User: What is the target, and where does the binder sit on it?

Advisor: It is a HIT family hydrolase from Sphingomonadaceae. The site is made of loops and helical segments, with hydrophobic side chains among polar and charged ones. All structures and binding outcomes here are computed predictions, not measurements.

User: Here is the target: MSLVGTYDPDNVFAKILRGELPCHRIWEDEDTLAFLDLFPQSPGHSLIIPKRGQARNLLDLDEASIAPLFRRAQMLMRVLVAELDPVGVQLLQFNGGDGGQSVFHVHVHLVPRFAGQALGIHAQQRGDPGELDAMAQRLRARIAQGEGGASEA

And the starting minibinder, 85 residues long: SKEKNRKEVAWHALSKAMFEEMAKNLPGADEELARLLEELRAATKERVARSGDPDSEASKRAKAEVERKIDEVLERINEIERRRQ

Co-folded model of the target and the binder:
């Protein structure tokens, strides 16, 4: 079953990491890659994935990757708040198909929420490539200005 | 522009790849979703075949068709996921 299983190195996120498929990149370092969700639930819906190891979900994530993943989530959450002024931000990580996981390379969702939007709904919408590019540029510019604390000593 | 067109074609190919991955791992995936994915594959193939002349009517129709199929697949996936909530 999908909760526990063998890592498939040909999953979509693995292909993105190898440069075989594109993404709307927000940030990349030695440990993590962050990019916009293609089918966002809200403006700025972002994904963060570890680059090291072959973990399907949190059950498999190497201990050394835990802190870098959550440090990046914290950094990006600060950036989303600064740029988009949401009323809340969900941090979600799903394990197994019955738990809501659809790509078996561990990933964290950051979902900004705005007034007038339903909460807890997984109504995905098609992302417009131009709008996703513009969003990614806004977030990268914010990071370049030092928002989120990406340059920690 | 030609750069904008190339990005859109790449996005359509990525969307197809994402849906194939999601459907493979989606509890409740059914024959209707499989049929919609086959239609998306065909539309994506035509999108690529027409990408060399982005201003042609054939290219505009191929773009519209692949985007319509993306919406249909996404709607079906959303419906399947709602049933599981």
């Amino acid at each position: 079953m999908s909760l526990v299983g063998t890592y498939d190195p040909d999953n979509v996120f693995a292909k993105i990491l190898r440069g075989e498929l594109p993404c709307h990149r927000i940030w990349e370092d030695e440990d993590t890659l962050a990019f916009l969700d293609l089918f966002p639930q809200s403006p700025g819906h972002s994904l963060i994935i570890p680059k090291r190891g072959q973990a399907r979900n949190l059950l498999d994530l190497d201990e050394a990757s835990i802190a870098p993943l959550f440090r990046r989530a914290q950094m990006l959450m600060r950036v989303l708040v600064a740029e988009l002024d949401p009323v809340g931000v969900q941090l979600l990580q799903f394990n197994g198909g019955d738990g809501g996981q659809s790509v078996f390379h561990v990933h964290v969702h950051l979902v900004p929420r705005f007034a007038g939007q339903a909460l807890g709904i997984h109504a995905q919408q098609r992302g417009d490539p131009g709008e996703l590019d513009a969003m990614a540029q806004r977030l990268r510019a914010r990071i370049a200005q030092g928002e989120g604390g990406a340059s920690e000593a | 522009s030609k750069e904008k067109n190339r990005k859109e074609v790449a996005w359509h190919a990525l969307s197809k790849a994402m849906f194939e991955e999601m459907a493979k791992n989606l509890p409740g995936a059914d024959e209707e979703l499989a049929r919609l994915l086959e239609e998306l594959r065909a539309a994506t193939k035509e999108r690529v075949a027409r990408s060399g002349d982005p201003d042609s009517e054939a290219s505009k129709r191929a773009k519209a068709e692949v985007e319509r199929k993306i919406d249909e697949v996404l709607e079906r996936i959303n419906e399947i996921e709602r049933r599981r909530q």

How do they meet?

Advisor: The binder's first helix runs across target Val12, Leu38 and Phe39, while its third lies along the target loop containing Gln124 and Arg126. Each step makes replacements in the template, meaning the best binder so far, and is compared with it.

User: True or false: L74S+N78Y weakens binding.

Advisor: True, predicted binding is far weaker. In the third helix, Leu74 rests against target Phe39 and Gln124 through Arg126, and Asn78 hydrogen-bonds to target Gln124. The variant has no reliable placement. Lost hydrophobic contact or a bulky tyrosine could each be responsible.

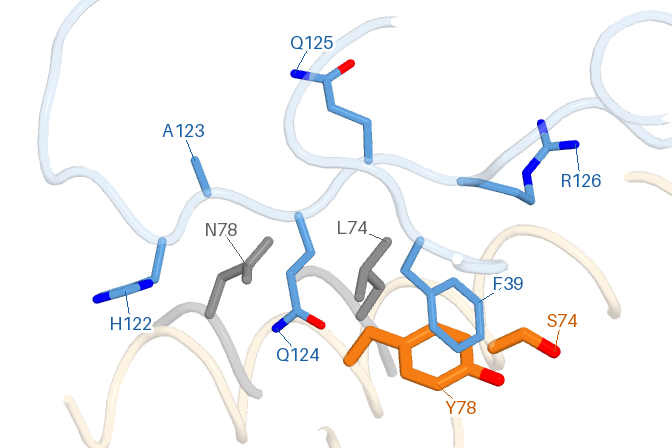
L74S+N78Y overlaid on the earlier pose near target Phe39, Gln124 and Arg126, with old side chains gray, new ones orange and target residues blue. The close-ups each come from a single predicted structure, whose polar contacts are dashed; a bond that most other predictions lack is treated as absent in the text.

User: Does the D71E variant retain less affinity than the template?

Advisor: Yes, it is predicted to retain far less. Binder Asp71 forms a salt bridge with target Arg126. Glutamate keeps the charge, yet no dependable complex emerges, so its extra length may fit poorly here.

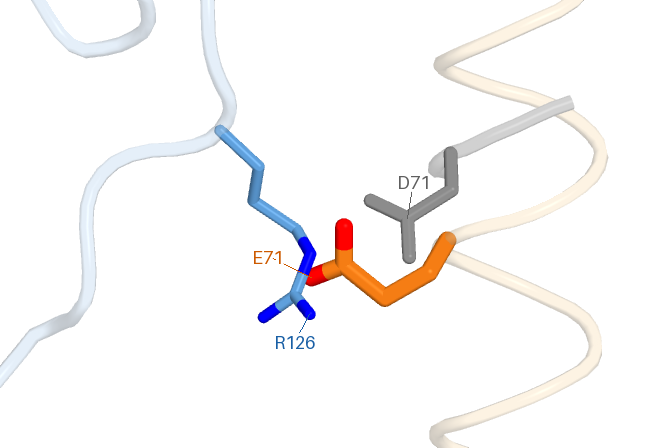
D71E overlaid on the earlier pose beside target Arg126.

User: Were the binder to carry E67R+L74P, how would it fare?

Advisor: Likely far worse, with no trustworthy pose. Binder Glu67 lies against target Arg126, which an arginine could repel. Proline at 74 removes leucine's packing and may distort the third helix. The two effects cannot be separated here.

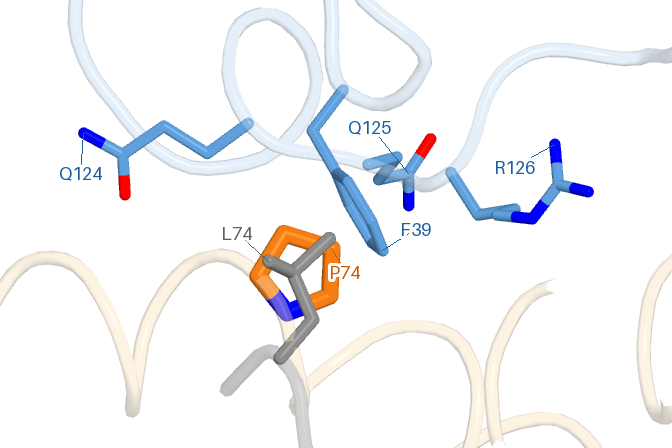
L74P with target Phe39, Gln124, Gln125 and Arg126.

User: Weaker or stronger: the binder with A10L+I70L?

Advisor: Much weaker, in the prediction. Binder Ala10 only grazes target Pro22, while Ile70 leans on target Arg126. Added bulk at 10 or altered branching at 70 might spoil the fit, but the variant's placement is too uncertain to tell.

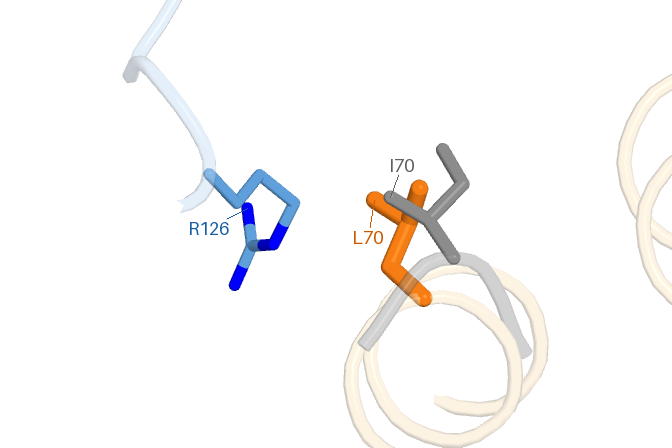
I70L overlaid on the earlier pose beside target Arg126.

User: True or false: W11F+L74M makes a weaker binder.

Advisor: True, it is computed to be far weaker. Trp11, in the first helix, contacts target His24 and Pro129, and binder Leu74 sits against target Phe39 and the Gln124 loop. Both replacements stay hydrophobic, yet no clear pose results, suggesting that shape matters at one or both positions.

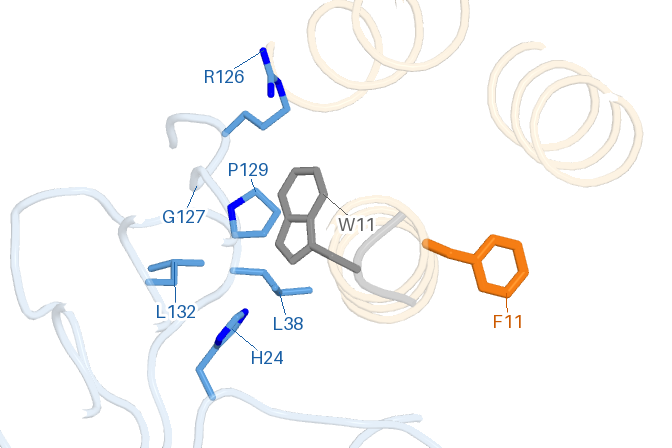
W11F overlaid on the earlier pose near target His24, Leu38, Pro129 and Leu132.

User: Does E21D leave the binder with less affinity?

Advisor: No, it is predicted to hold far more, and becomes the template. Binder Glu21 touches target Asn11, Val12 and Val103. Asp21 keeps the first two contacts and adds a hydrogen bond to the Val12 backbone. The shorter side chain may let the first helix settle closer, since binder Ala10, Leu14 and Ala17 gain contacts with target Pro22, Ile16 and Val12, respectively.

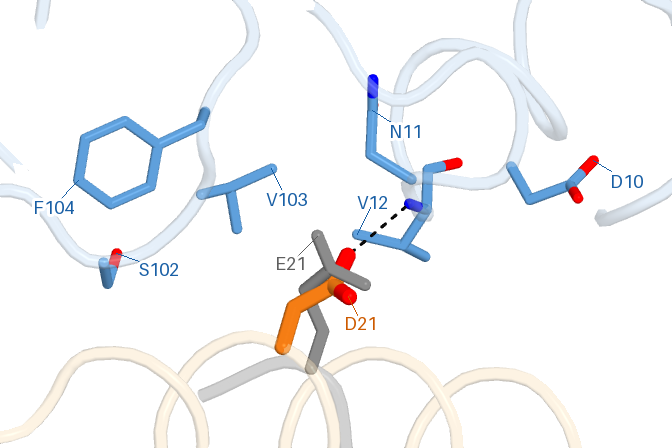
E21D with target Asn11, Val12, Ser102 and Val103.

User: How would a binder carrying S15I+F19L fare?

Advisor: Likely better, and both replacements enter the template. Like serine, Ile15 only brushes target Leu38 and Phe39, though it also nears Arg126. Leu19 preserves the contact with target Phe39. Binder Met18 trades target Val12 for Leu38 and Val103, and binder Glu67 gains a salt bridge to target Arg126. The benefit may come from this resettling, with neither replacement creditable alone.

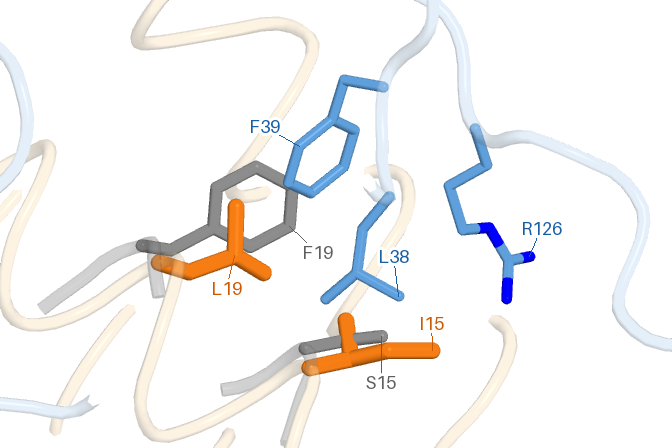
S15I+F19L with target Leu38, Phe39 and Arg126.

User: Weaker or stronger with A17I+N78L?

Advisor: Far weaker, as modelled, with no convincing placement. Binder Ala17 sits against target Val12, where isoleucine may not fit. Binder Asn78 touches target Ala123 and hydrogen-bonds to the Gln124 backbone, which a leucine side chain cannot do. Either change could explain the drop.

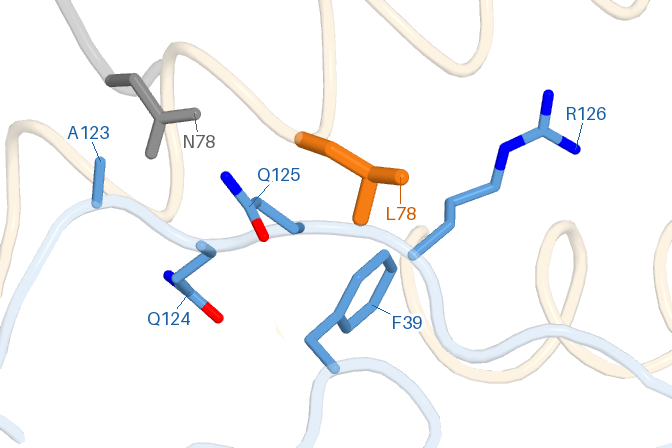
N78L overlaid on the earlier pose near target Ala123, Gln124 and Gln125.

User: True or false: P27Y weakens binding.

Advisor: False; predicted binding barely shifts, and the template keeps proline. Pro27, in a binder loop, touches target Gly97 and Asp98, whereas tyrosine finds no lasting partner. Binder Leu26 picks up target Gly97, Gly100 and Gln101. That perhaps offsets the loss of some binder Leu74 packing and of the salt bridge from binder Arg84 to target Asp98.

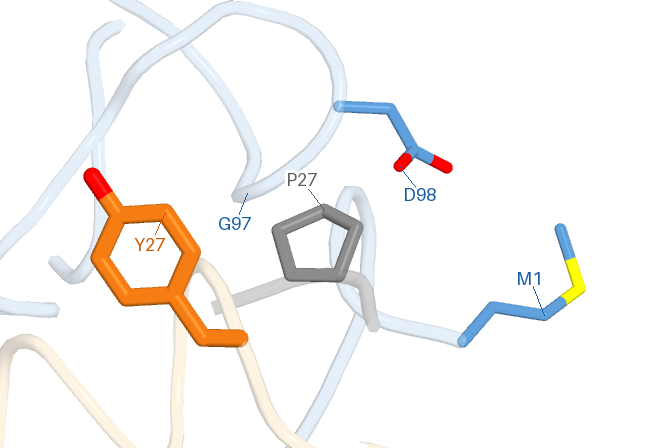
P27Y with target Met1, Gly97 and Asp98.

User: Does the D21T+E67D variant retain less affinity?

Advisor: Yes, far less is expected. Thr21 loses the hydrogen bond to the target's Val12 backbone, and the salt bridge from binder Lys24 to target Asp8 disappears. Asp67 still pairs with target Arg126, so the contacts point toward position 21, though this step does not isolate it.

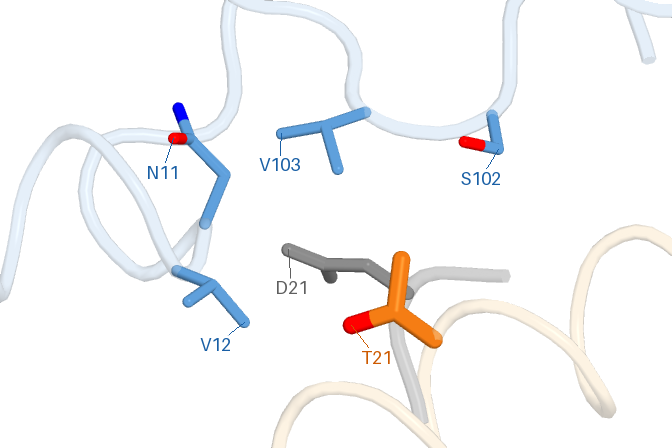
D21T with target Asn11, Val12, Ser102 and Val103.

User: Were the binder to carry E67Q, how would it compare?

Advisor: Likely worse than the template. Glutamine is about glutamate's size but neutral, and the salt bridge with target Arg126 fades to a glancing contact. Binder Ile70 also leaves that arginine, suggesting that the charge helps hold it in place.

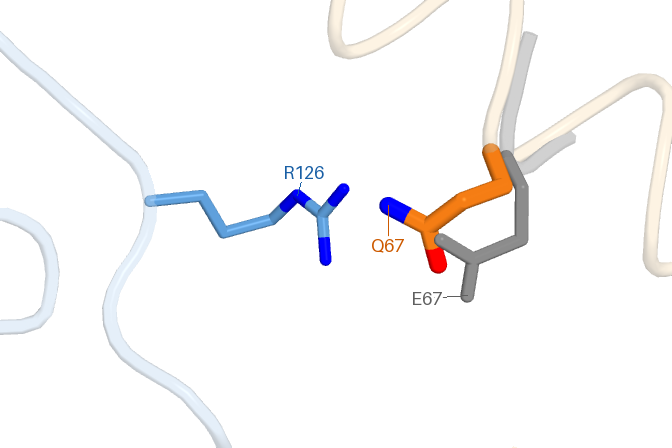
E67Q with target Arg126.

User: Weaker or stronger: the binder with D21N?

Advisor: Far weaker, by prediction. Asparagine resembles aspartate in shape, but only skims target Val12, Ser102 and Val103, without the backbone hydrogen bond. Binder Lys24 again loses target Asp8. A charged carboxylate plausibly accepts that backbone bond better than an amide of the same reach.

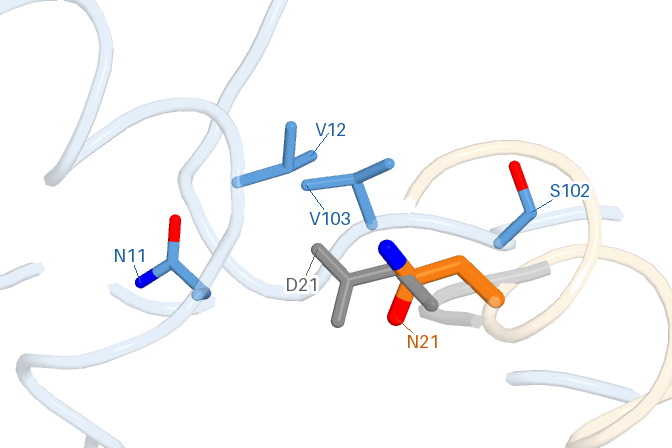
D21N with target Asn11, Val12, Ser102 and Val103.

User: True or false: W11E+L37V makes a weaker binder.

Advisor: False, it is predicted to be stronger, and both replacements join the template. Trp11 lies against target His24, Leu38, Pro129 and Leu132; Glu11 keeps Pro129 and hydrogen-bonds to His24. Binder Ile15 now rests on target Arg126, although binder Asp71 loses its salt bridge there. Position 37, in the second helix, has no consistent target contact before or after. A polar partner may suit the histidine, but valine could contribute through the binder's fold.

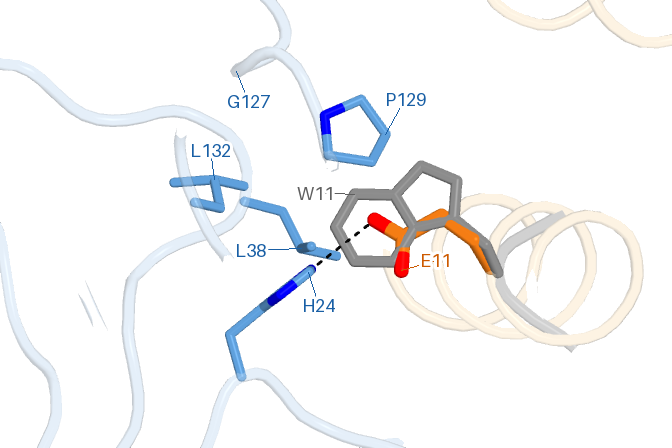
W11E with target His24, Leu38, Pro129 and Leu132.

User: Does N25W+L26Y retain less affinity than the template?

Advisor: Yes, its modelled affinity is lower. Binder Asn25 touches target Ser102 and Phe104 and hydrogen-bonds to the Ser102 backbone. Tryptophan keeps Phe104 and reaches target Ser2 but forfeits that bond, while Tyr26 loses leucine's faint contact with target Met1. The larger rings apparently do not repay what is lost.

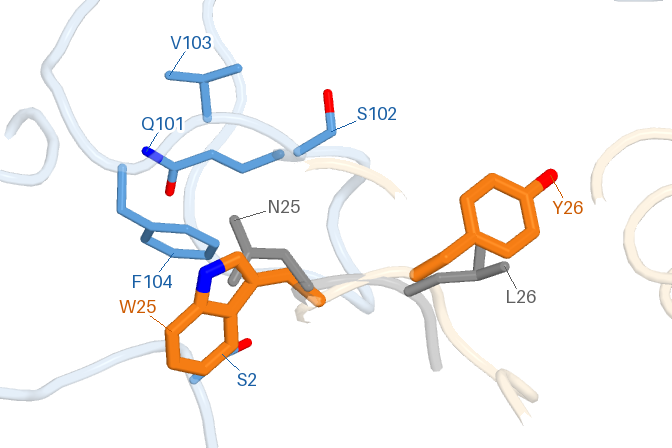
N25W+L26Y with target Ser2, Ser102 and Phe104.

User: How would the binder fare with N25Y+L74P?

Advisor: Likely far worse, with no reliable pose. Tyrosine removes the amide that bonds to target Ser102, and proline again threatens the third helix where leucine meets target Phe39. Both may contribute.

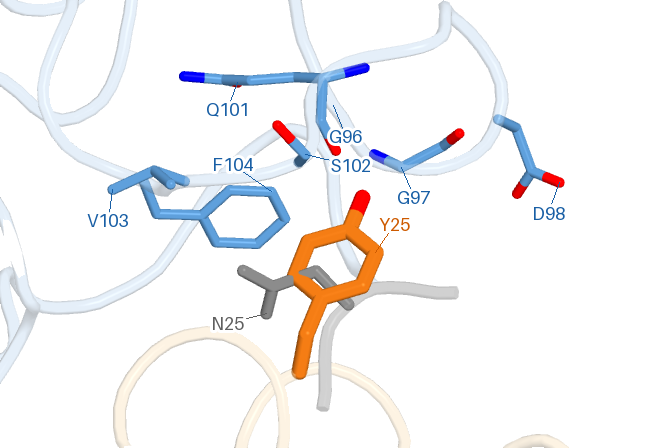
N25Y overlaid on the earlier pose near target Gln101, Ser102 and Phe104.

User: Weaker or stronger with L74T alone?

Advisor: Far weaker, as computed. Binder Leu74 nestles against target Phe39, Gln124 and Gln125, while the variant cannot be placed with confidence. Threonine is shorter, more polar and less suited to helices, so it probably cannot fill the same space. Here the loss belongs to position 74 alone.

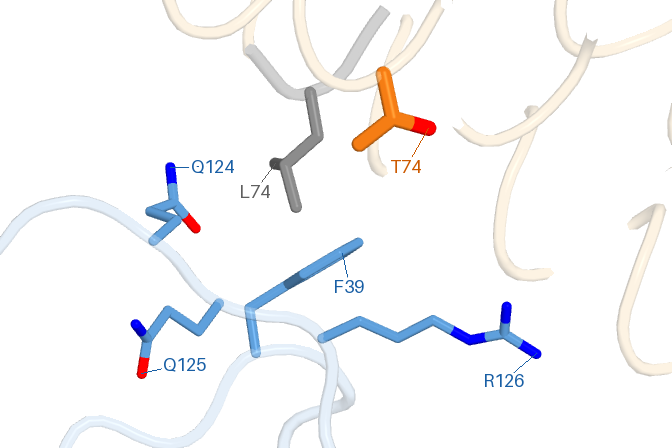
L74T overlaid on the earlier pose near target Phe39, Gln124, Gln125 and Arg126.

User: True or false: I15A+I70L weakens binding.

Advisor: False; predicted binding is about the same, and the template stays. Ala15 gives up isoleucine's contact with target Arg126, but Leu70 maintains its own. Binder Met18 and Asp21 gain packing against target Val12, and binder Glu81 hydrogen-bonds to target Gln124, possibly compensating. This hints that A10L was the trouble in A10L+I70L, although the template has since changed.

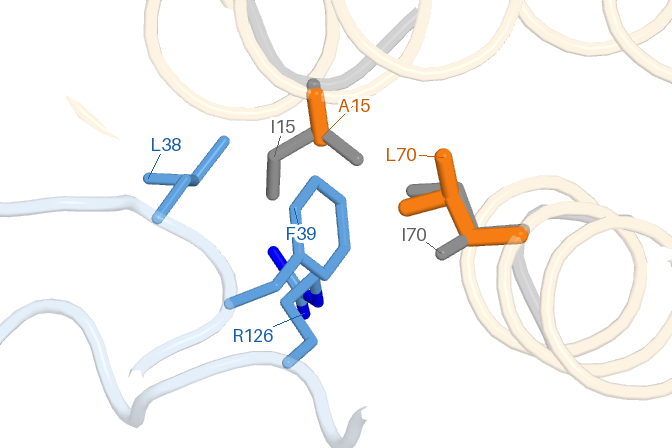
I15A+I70L with target Leu38, Phe39 and Arg126.

User: Does the E11M+D21Q variant retain less affinity?

Advisor: Yes, it is expected to retain less. Met11 touches target Pro22, His24 and Pro129 but lacks the hydrogen bond to His24. Gln21 keeps the bond to the target's Val12 backbone, yet binder Ala10 and Ala17 lose their contacts. The missing bond or the longer side chain at 21 may unseat the first helix.

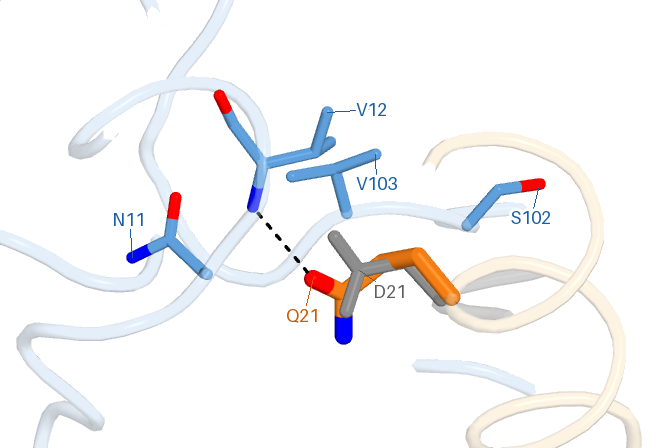
D21Q with target Asn11, Val12, Ser102 and Val103.

User: Which design ranks best overall?

Advisor: The one carrying W11E+S15I+F19L+E21D+L37V. It is predicted to bind far better than the start, with a confidently modelled interface.

Its sequence is: SKEKNRKEVAEHALIKAMLEDMAKNLPGADEELARLVEELRAATKERVARSGDPDSEASKRAKAEVERKIDEVLERINEIERRRQ

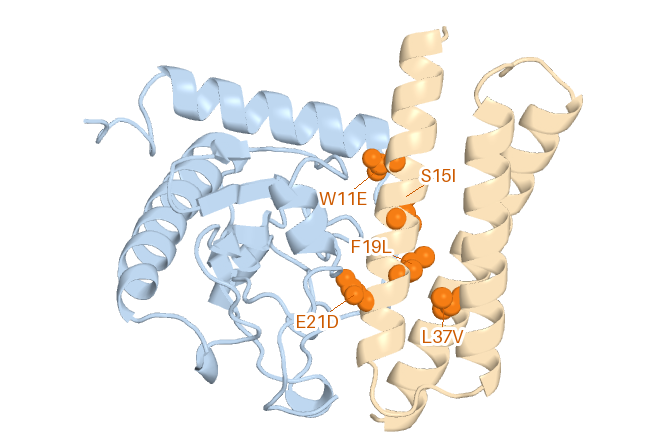
The whole final complex, with the target pale blue, the binder pale orange and side chains that differ from the start as orange spheres.

User: What does this target want from a binder?

Advisor: The predictions favor a hydrophobic center bordered by well-placed polar groups. Binder Leu14, Met18, Leu19 and Met22 together cover the patch around target Leu38 and Phe39, and Leu74 joins them from the third helix.

Around that center, they favor aspartate at binder position 21 for the target's Val12 backbone, and a negative charge at 67 for target Arg126. With less certainty, because the evidence comes from paired replacements, they favor glutamate at 11 for target His24 and asparagines at 25 and 78 for the backbones of target Ser102 and Gln124. Binder positions 15, 27 and 70 appear to allow some variation.

They argue against replacing Leu74, neutralizing Glu67, and neutralizing or lengthening Asp21. Lengthening Asp71 is costly too, at least in the starting design, and extra bulk at binder positions 10, 17 and 25 is probably best avoided.